# Nanobody substitutions against a DUF4347 domain-containing protein

The target is a DUF4347 domain-containing protein from Cyanophyceae.

Target sequence: MIALDTQEVASDATTLASYTLVVIDTAVEDYPFLVDGVVQGATVLVLDRDRDGIEQTSQAILDLGCNVTSLHLVAHGSPGCLHLGNTELSLQTIESYSLHLTSWFLPSWFYASQNSVIPTLYLYSCCAVSGEAGAELMHRLHDLTGARVAASTVPLGAVDQVNNWELNAVIATRSTDAFTPQLPFLADTLANYAGVLV

Starting nanobody, numbered sequentially along the chain as the target is: QVQLQESGGGLVQPGGSLRLSCAASGRLPNIVAASWFRQAPGKEREFVAVAITLGGRTFYADSVQGRFTVSRDDAKNTVYLQMNSLKPEDTAVYYCAILGAYSGGEQYDYWGQGTQVTVSS

Co-folded model of the target and the binder:
Amino acid sequence: MIALDTQEVASDATTLASYTLVVIDTAVEDYPFLVDGVVQGATVLVLDRDRDGIEQTSQAILDLGCNVTSLHLVAHGSPGCLHLGNTELSLQTIESYSLHLTSWFLPSWFYASQNSVIPTLYLYSCCAVSGEAGAELMHRLHDLTGARVAASTVPLGAVDQVNNWELNAVIATRSTDAFTPQLPFLADTLANYAGVLV
Amino acid sequence: QVQLQESGGGLVQPGGSLRLSCAASGRLPNIVAASWFRQAPGKEREFVAVAITLGGRTFYADSVQGRFTVSRDDAKNTVYLQMNSLKPEDTAVYYCAILGAYSGGEQYDYWGQGTQVTVSS
């Protein structure tokens, strides 16, 4: 059950968290550690592995009143393919999900807020965005969702005894805005997560 | 190209009702969402209601929740706004908007020309 949480009208950081949805696939190593480390105010969806992960994500966004502007897909992938629950998001499947993807980030004219936050989709799988197929997947996701798409070209997590969380690949309509990724995890969680996202 | 035509506006007394219609024509995309906005003189345009295709969900601005109902008739390519219990502060030009996507995925928003609603005692 996902409850809509609109109670906090506070600092800019708290306001941004209340528009944040973190989707975590259960194939991710030690995913409960990541769940426990999500910042206060953000909503967490742990995917049911036996159900379609895109449909579950869409349902959560709808249950949150279509107020999500920061969506984090914490999952593994393979070249050009992101694994979410019992489905894969790839160039082969993306057209069948076009209604879902185009519905994820309604234009800011839906909200009364004066916040002009650029919606951002974060992909935590480097494999999903690798190669020609992965680059095309990122572009198709940008086109269909209308959101800035941020990802990493290298594995995230505890890679070669270095905790890497740099999202170094970005696709956006306008290149002029300074963009510093806002990861939805506590600093201690990022520092101590022992798994690797591929 | 898409054309949107609003109708149904007019003058009504407080407590009255109006039903706005927005007919879409032209080469129609797959409709992601259909929305109503309004703009009162000297104010910025504001969101009123949205009907989202996915899941059949509707959402409303707090100021109209419980009084207004957005709906769609996809066979007629028409979006409706039923406005009940109208108040003077509902006076505005009401605009229909559609968010759509064609094959190939790119999103476009389309806007009507607006219809005047005046609630006056």

All structures and binding effects described here come from computation, and none has been measured.

## CDR2 position 54 and CDR1 position 28

The interface after L54Q is predicted to be much less stable than in the starting nanobody, the initial working design. Binder Leu54, in CDR2, rests against the target's helical residues Leu62, Leu99, His100 and Ser103. Glutamine keeps Leu99 and His100 but leaves the other two. A polar amide is probably a poor fit between target leucines, and contacts gained elsewhere, with target Trp109, Phe110 and Tyr111, do not compensate.

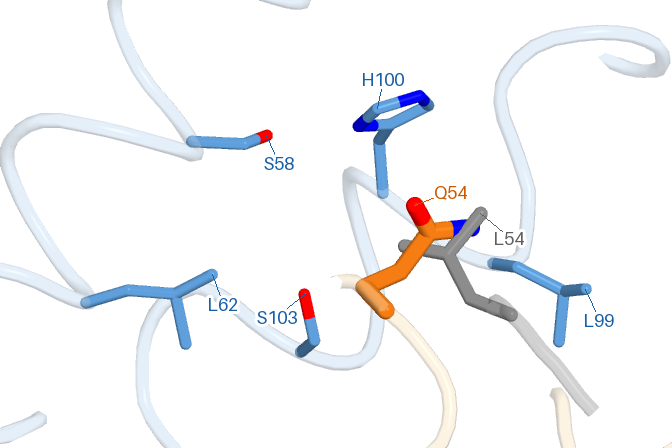
L54Q among target Ser58, Leu62, Leu99, His100 and Ser103, with the old side chain gray, the new one orange and target residues blue. In every panel, a dashed line is a polar contact in that particular model; the text counts only contacts that most of the models share.

The L54M variant is a weaker predicted binder than the working design, though the drop is smaller than with glutamine. Methionine retains target Leu62, His100 and Ser103 and trades Leu99 for Ser58, while binder Ile52 loses Leu62. Together, the two designs suggest that hydrophobicity helps here and that leucine's compact, branched shape fits better than a flexible chain.

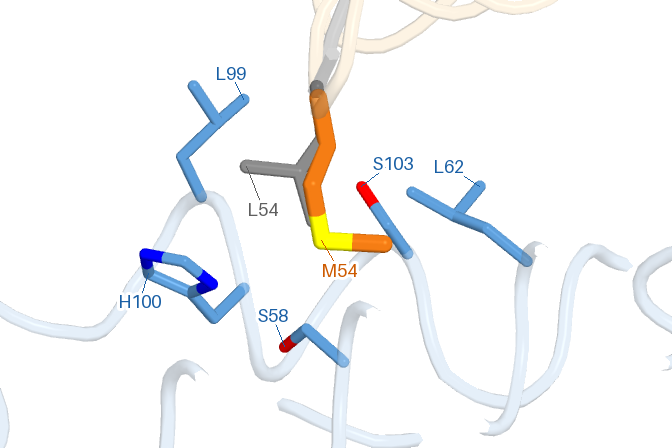
L54M with target Ser58, Leu62, Leu99, His100 and Ser103.

If L28I is applied, binding is expected to stay flat. Neither side chain at this CDR1 position holds a lasting contact with the target. The pose moves, separating binder Ile52 from target Leu62 and binder Leu54 from target Leu99, without evident cost. The starting sequence remains the working design.

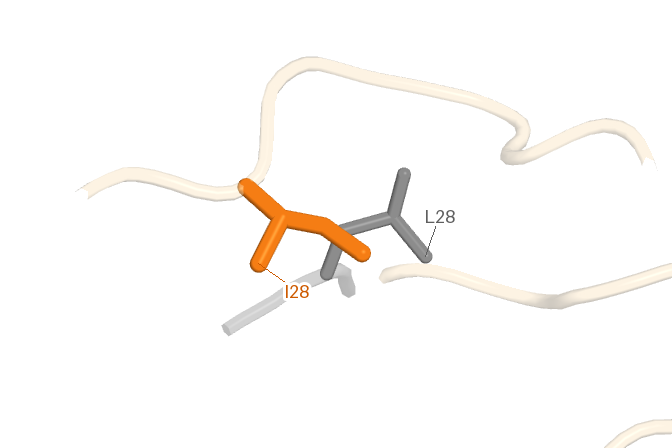
L28I, with no target residue near enough to be drawn.

## Around target Leu106, Pro107 and Phe110

Under V50I, I52M, G104W and Q107S together, predicted affinity holds steady. In CDR2, Ile50 meets target Phe110 as valine does, and Met52 keeps target Cys66 and Leu106 but not Leu62. In CDR3, neither Trp104 nor Ser107 settles against the target. Binder Val32 gains target Leu99 as binder Leu54 loses it, and the salt bridge from binder Arg57 to target Asp63 disappears. The group is tolerated, although opposing effects may cancel, and it is not kept.

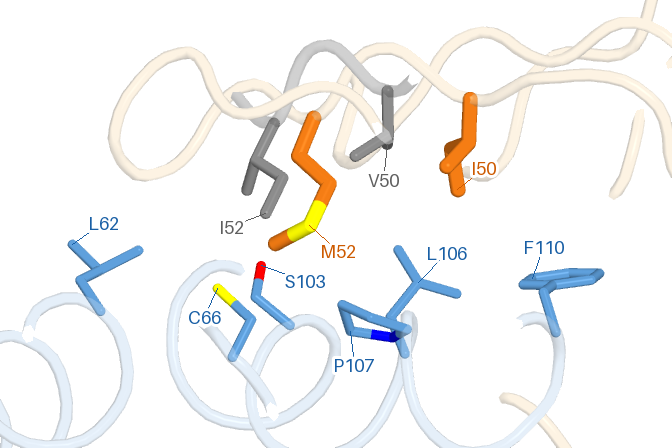
I52M and V50I near target Leu62, Cys66, Leu106, Pro107 and Phe110.

Consider L99D, in the binder's CDR3. Modelled affinity is sharply lowered relative to the working design. Binder Leu99 lies against target Pro107, whereas the aspartate variant cannot be placed reliably on the target, so its contacts are unknown. A likely explanation is that a carboxylate beside a nonpolar proline ring must shed water without finding a partner for its charge.

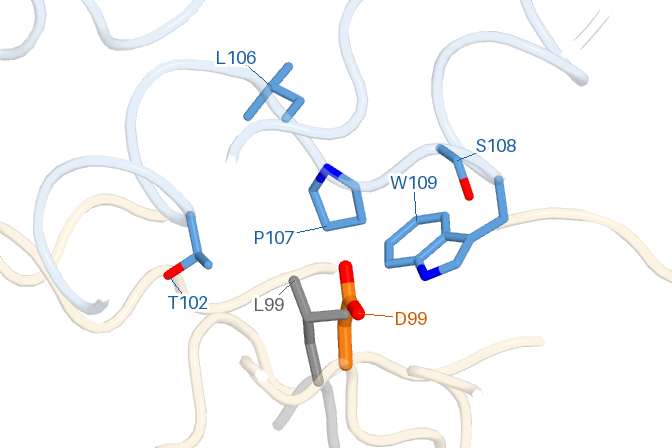
L99D beside target Thr102, Leu106, Pro107, Ser108 and Trp109.

## CDR2 position 55 and the strands beside the loops

Relative to the working design, G55F makes the nanobody a better predicted binder. Binder Gly55 only grazes target Leu62. The phenylalanine ring reaches target Glu55, Ser58, Gln59, Leu62 and His100, covering helical surface that glycine leaves open. Even polar side chains offer carbon atoms for a ring to lie against.

Elsewhere, binder Ile52 loses target Leu62, while binder Phe37, Phe47 and Asp109 gain target Phe110, Tyr111 and Trp109, respectively. Those same gains accompany L54Q, so the ring's own packing is the likelier source of the improvement. G55F enters the working design.

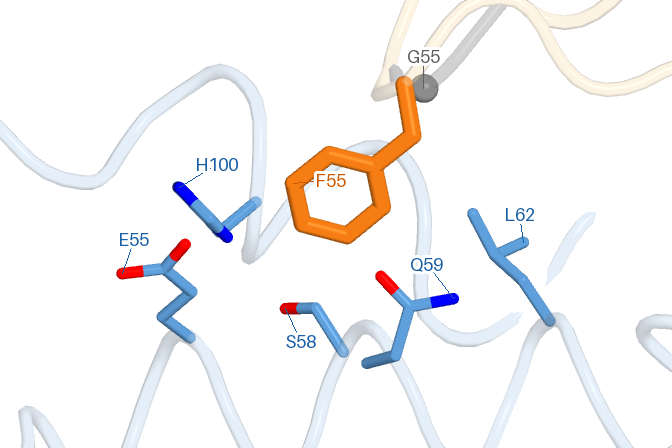
G55F against target Glu55, Ser58, Gln59, Leu62 and His100.

The interface after A33S is predicted to be about as stable as before. Binder Ala33, in CDR1, sits against target Phe110, while serine only brushes Phe110 and Leu106. Binder Val32 picks up target Leu99, perhaps offsetting the looser contact. The hydroxyl brings no apparent benefit on this nonpolar surface, and alanine stays.

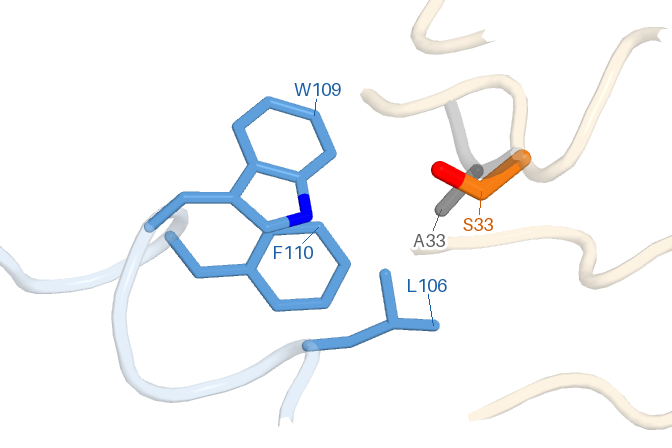
A33S near target Leu106, Trp109 and Phe110.

The variant combining S35D, L54G, A97T and I98V is a far weaker predicted binder than the working design. No dependable pose emerges. In the working design, binder Ser35 contacts target Phe110 and hydrogen-bonds to its backbone, while binder Ala97 rests on that residue and Ile98 skims it. The substitutions bring charge and polarity toward this aromatic residue and also remove the Leu54 side chain. Either change could be costly, and their effects cannot be separated.

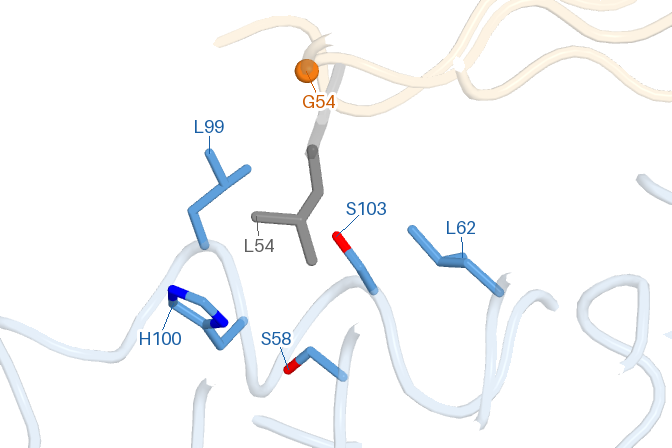
L54G, with the variant laid onto the earlier design's pose, among target Ser58, Leu62, Leu99, His100 and Ser103.

## The CDR3 rim and the surface around target Leu62

If G104Y is applied, modelled binding stays level. Binder Gly104 lies at the fringe of target Arg140 and Leu144, and tyrosine makes only glancing contact with target Glu95 and Arg140. An added ring seems to offer little where it has no surface to settle on. Glycine is retained.

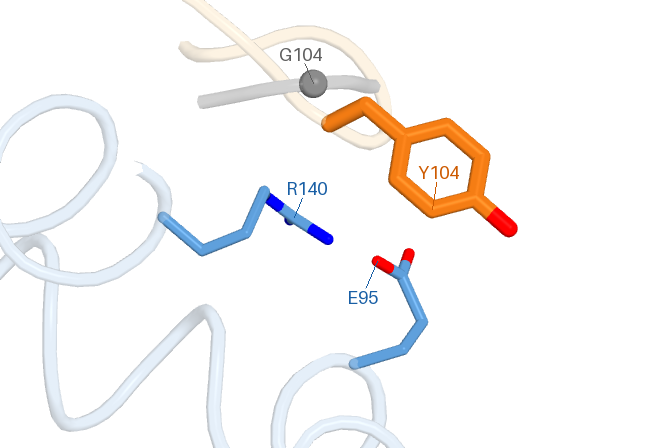
G104Y near target Glu95 and Arg140.

Under I52F, T53D, L54Q and R57K, predicted affinity falls steeply. This rewritten CDR2 yields no trustworthy placement. In the working design, binder Ile52 contacts target Cys66 and Leu106, and binder Thr53 and Leu54 both meet target Leu99. Binder Arg57 lies along target Leu62, hydrogen-bonds to its backbone and pairs with target Asp63. L54Q is already damaging alone and may suffice to explain the result. A charge beside target Leu99 could add to it, but the other substitutions are not tested individually.

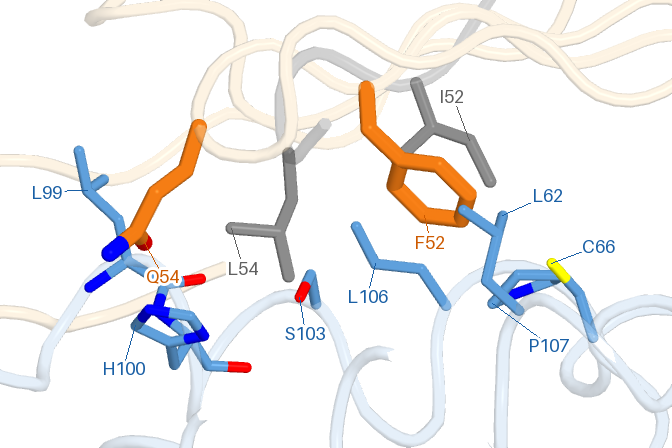
L54Q and I52F with target Leu62, Cys66, Leu99, His100, Leu106 and Pro107.

Consider V32F, F59L, A97P and L99I together. Expected affinity is greatly lowered, and the binder repositions. Binder Phe32 keeps valine's contact with target Thr102 and adds Leu106. However, binder Leu59 retains only target Gly65 and Cys66, giving up the Leu62 and Tyr111 contacts of phenylalanine. Binder Pro97 comes away from target Phe110, and binder Ile99 from both Pro107 and Phe110. Binder Phe47 and Asp109 also lose target Tyr111 and Trp109. Every new residue is nonpolar, which suggests that shape and backbone geometry matter too, though no single substitution can be blamed.

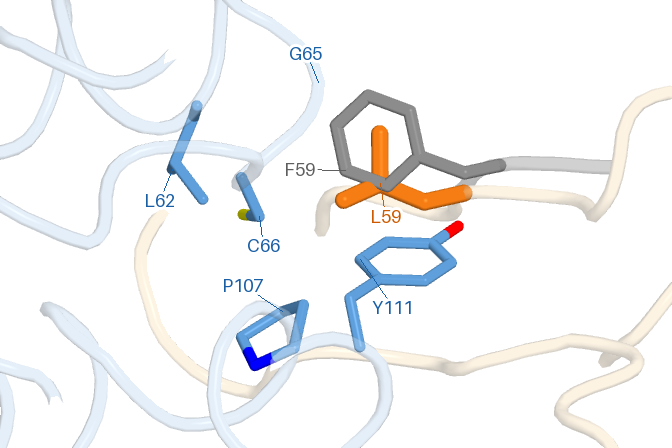
F59L beside target Leu62, Gly65, Cys66, Pro107 and Tyr111.

## CDR3 and the target surface from Ser98 to Tyr111

Relative to the working design, Q107K gives a better binder in the prediction. Binder Gln107 hydrogen-bonds to the backbone of target Thr102. Lysine keeps that bond and also reaches the backbone of target Thr145, just past the helix containing Asp143 and Leu144. Backbone carbonyls at the end of a helix are often good partners for a positive charge, which may explain the gain. Q107K joins G55F in the working design.

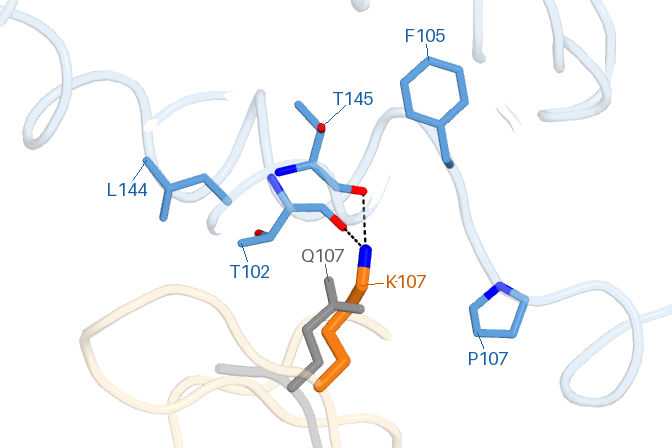
Q107K with target Thr102, Phe105, Pro107, Leu144 and Thr145.

The interface after I98V is modelled as no more or less stable than before. Both side chains at this CDR3 position only skim target Phe110, so trimming a carbon removes little packing. Binder Lys107 exchanges its backbone bond to target Thr102 for one to Leu144, suggesting that it can use alternative acceptors. Isoleucine stays.

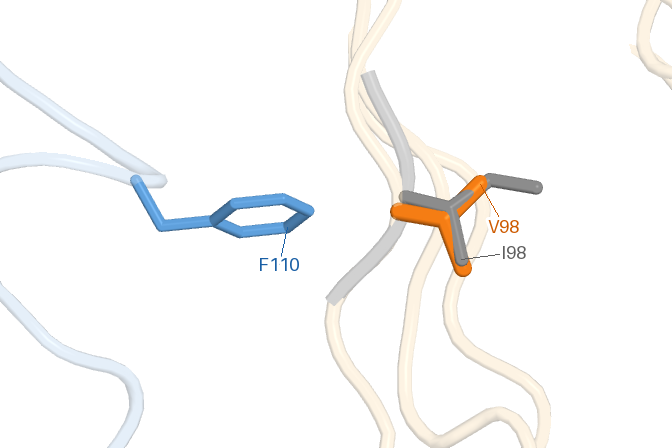
I98V beside target Phe110.

The variant carrying I31A, S35M, R57F and G105Y is a much weaker predicted binder than the working design. Binder Met35 contacts target Trp109 and Phe110 but lacks serine's backbone hydrogen bond. Binder Phe57 still meets target Leu62, yet can form neither arginine's backbone bond nor its salt bridge to Asp63. Positions 31 and 105 remain marginal to the interface. Binder Val50 moves from target Tyr111 to Phe110, while binder Ala33 loses target Phe110 and Leu54 loses Ser103. Removing the polar interactions together is a plausible cause, although the salt bridge is lost in an earlier design without net penalty.

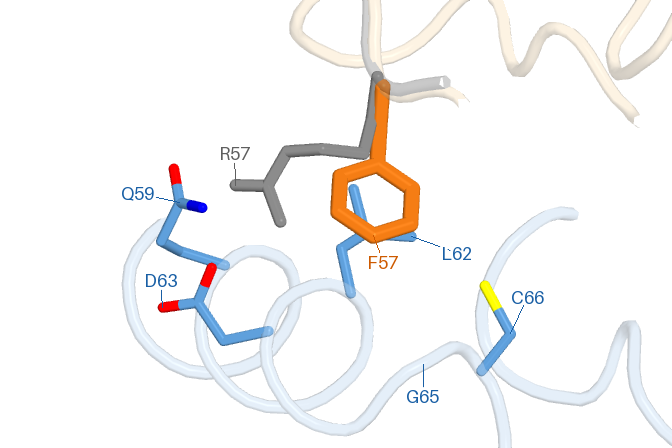
R57F near target Gln59, Leu62, Asp63, Gly65 and Cys66.

If G100M, A101L, Y108E and D109L are applied together in CDR3, predicted binding goes up. Binder Ala101 hardly reaches target Thr102, whereas Leu101 settles on target Ser98 and Leu99. Binder Leu109 lies against target Phe110, replacing the contact between aspartate and target Trp109. Positions 100 and 108 have no persistent target contact before or after.

The pose adjusts, bringing binder Val32, Ala33 and Phe37 onto target Leu99, Leu106 and Tyr111, respectively. Binder Ser35 loses its backbone bond, Val32 leaves target Ser103 and Phe47 leaves target Tyr111. Added nonpolar packing is a reasonable explanation for the gain, but the credit belongs to the group. All four substitutions enter the working design.

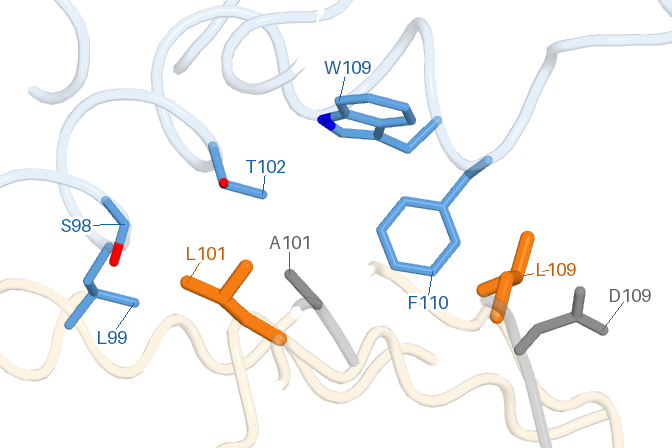
A101L and D109L with target Ser98, Leu99, Thr102, Trp109 and Phe110.

Under I31L, L54F, S103R and K107R, computed affinity goes down sharply. Binder Phe54 keeps target Leu99 and His100 but loses Leu62, and neighboring Phe55 leaves target Glu55 and Gln59 while gaining Ser103. Binder Lys107 by now lies against target Thr102 and Trp109 and bonds to the Asp143 backbone; arginine preserves all but the Trp109 contact. Binder positions 31 and 103 stay peripheral, and Val32 loses target Leu99. A bulky ring at 54 may disturb the packing of Phe55, though this design does not isolate that effect. None of these substitutions is kept.

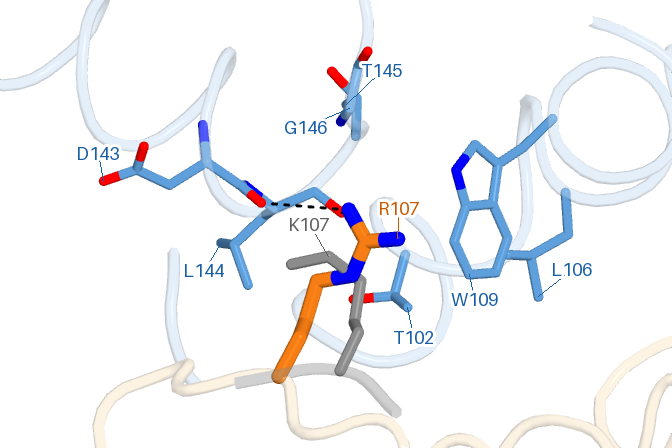
K107R among target Thr102, Leu106, Trp109, Asp143, Leu144 and Thr145.

## What the target asks of a binder

The best design overall carries G55F, G100M, A101L, Q107K, Y108E and D109L. It is predicted to bind far better than the starting nanobody, and its interface is modelled with confidence.

Final sequence: QVQLQESGGGLVQPGGSLRLSCAASGRLPNIVAASWFRQAPGKEREFVAVAITLFGRTFYADSVQGRFTVSRDDAKNTVYLQMNSLKPEDTAVYYCAILMLYSGGEKELYWGQGTQVTVSS

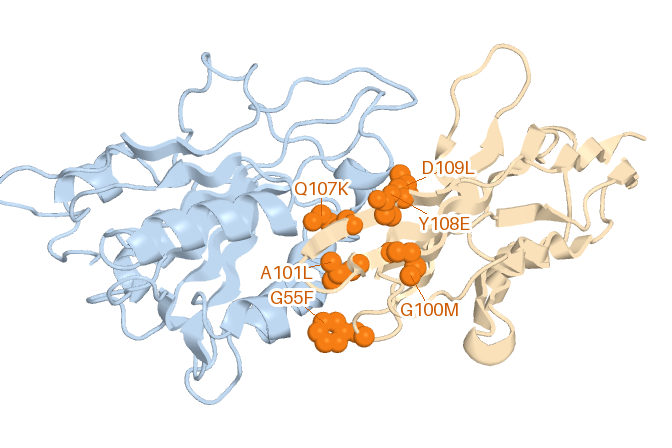
The final complex, with the target pale blue, the binder pale orange and side chains that differ from the start as orange spheres.

The predictions favor close nonpolar packing on two target regions. At the helical surface around target Leu62, Leu99 and His100, they favor leucine at binder position 54 and phenylalanine at 55, each supported by single substitutions. Binder Val32, Arg57, Phe59 and Leu101 extend this coverage, with Arg57 also pairing with target Asp63. The stretch from target Leu106 to Tyr111 takes small side chains at binder positions 33, 35 and 97 and larger hydrophobic ones at 37, 52, 99 and 109, although most of that evidence comes from contacts and grouped changes. At binder position 107, the predictions favor lysine, which can reach the target backbone around Asp143 to Thr145.

They disfavor glutamine or methionine at binder position 54 and aspartate at 99, and every design that replaces either leucine fares worse. Stripping the polar groups from binder Ser35 and Arg57 together also warrants caution. The changes tried at binder positions 28, 98 and 104 make little predicted difference, and added bulk appears most useful where it can lie against uncovered target surface.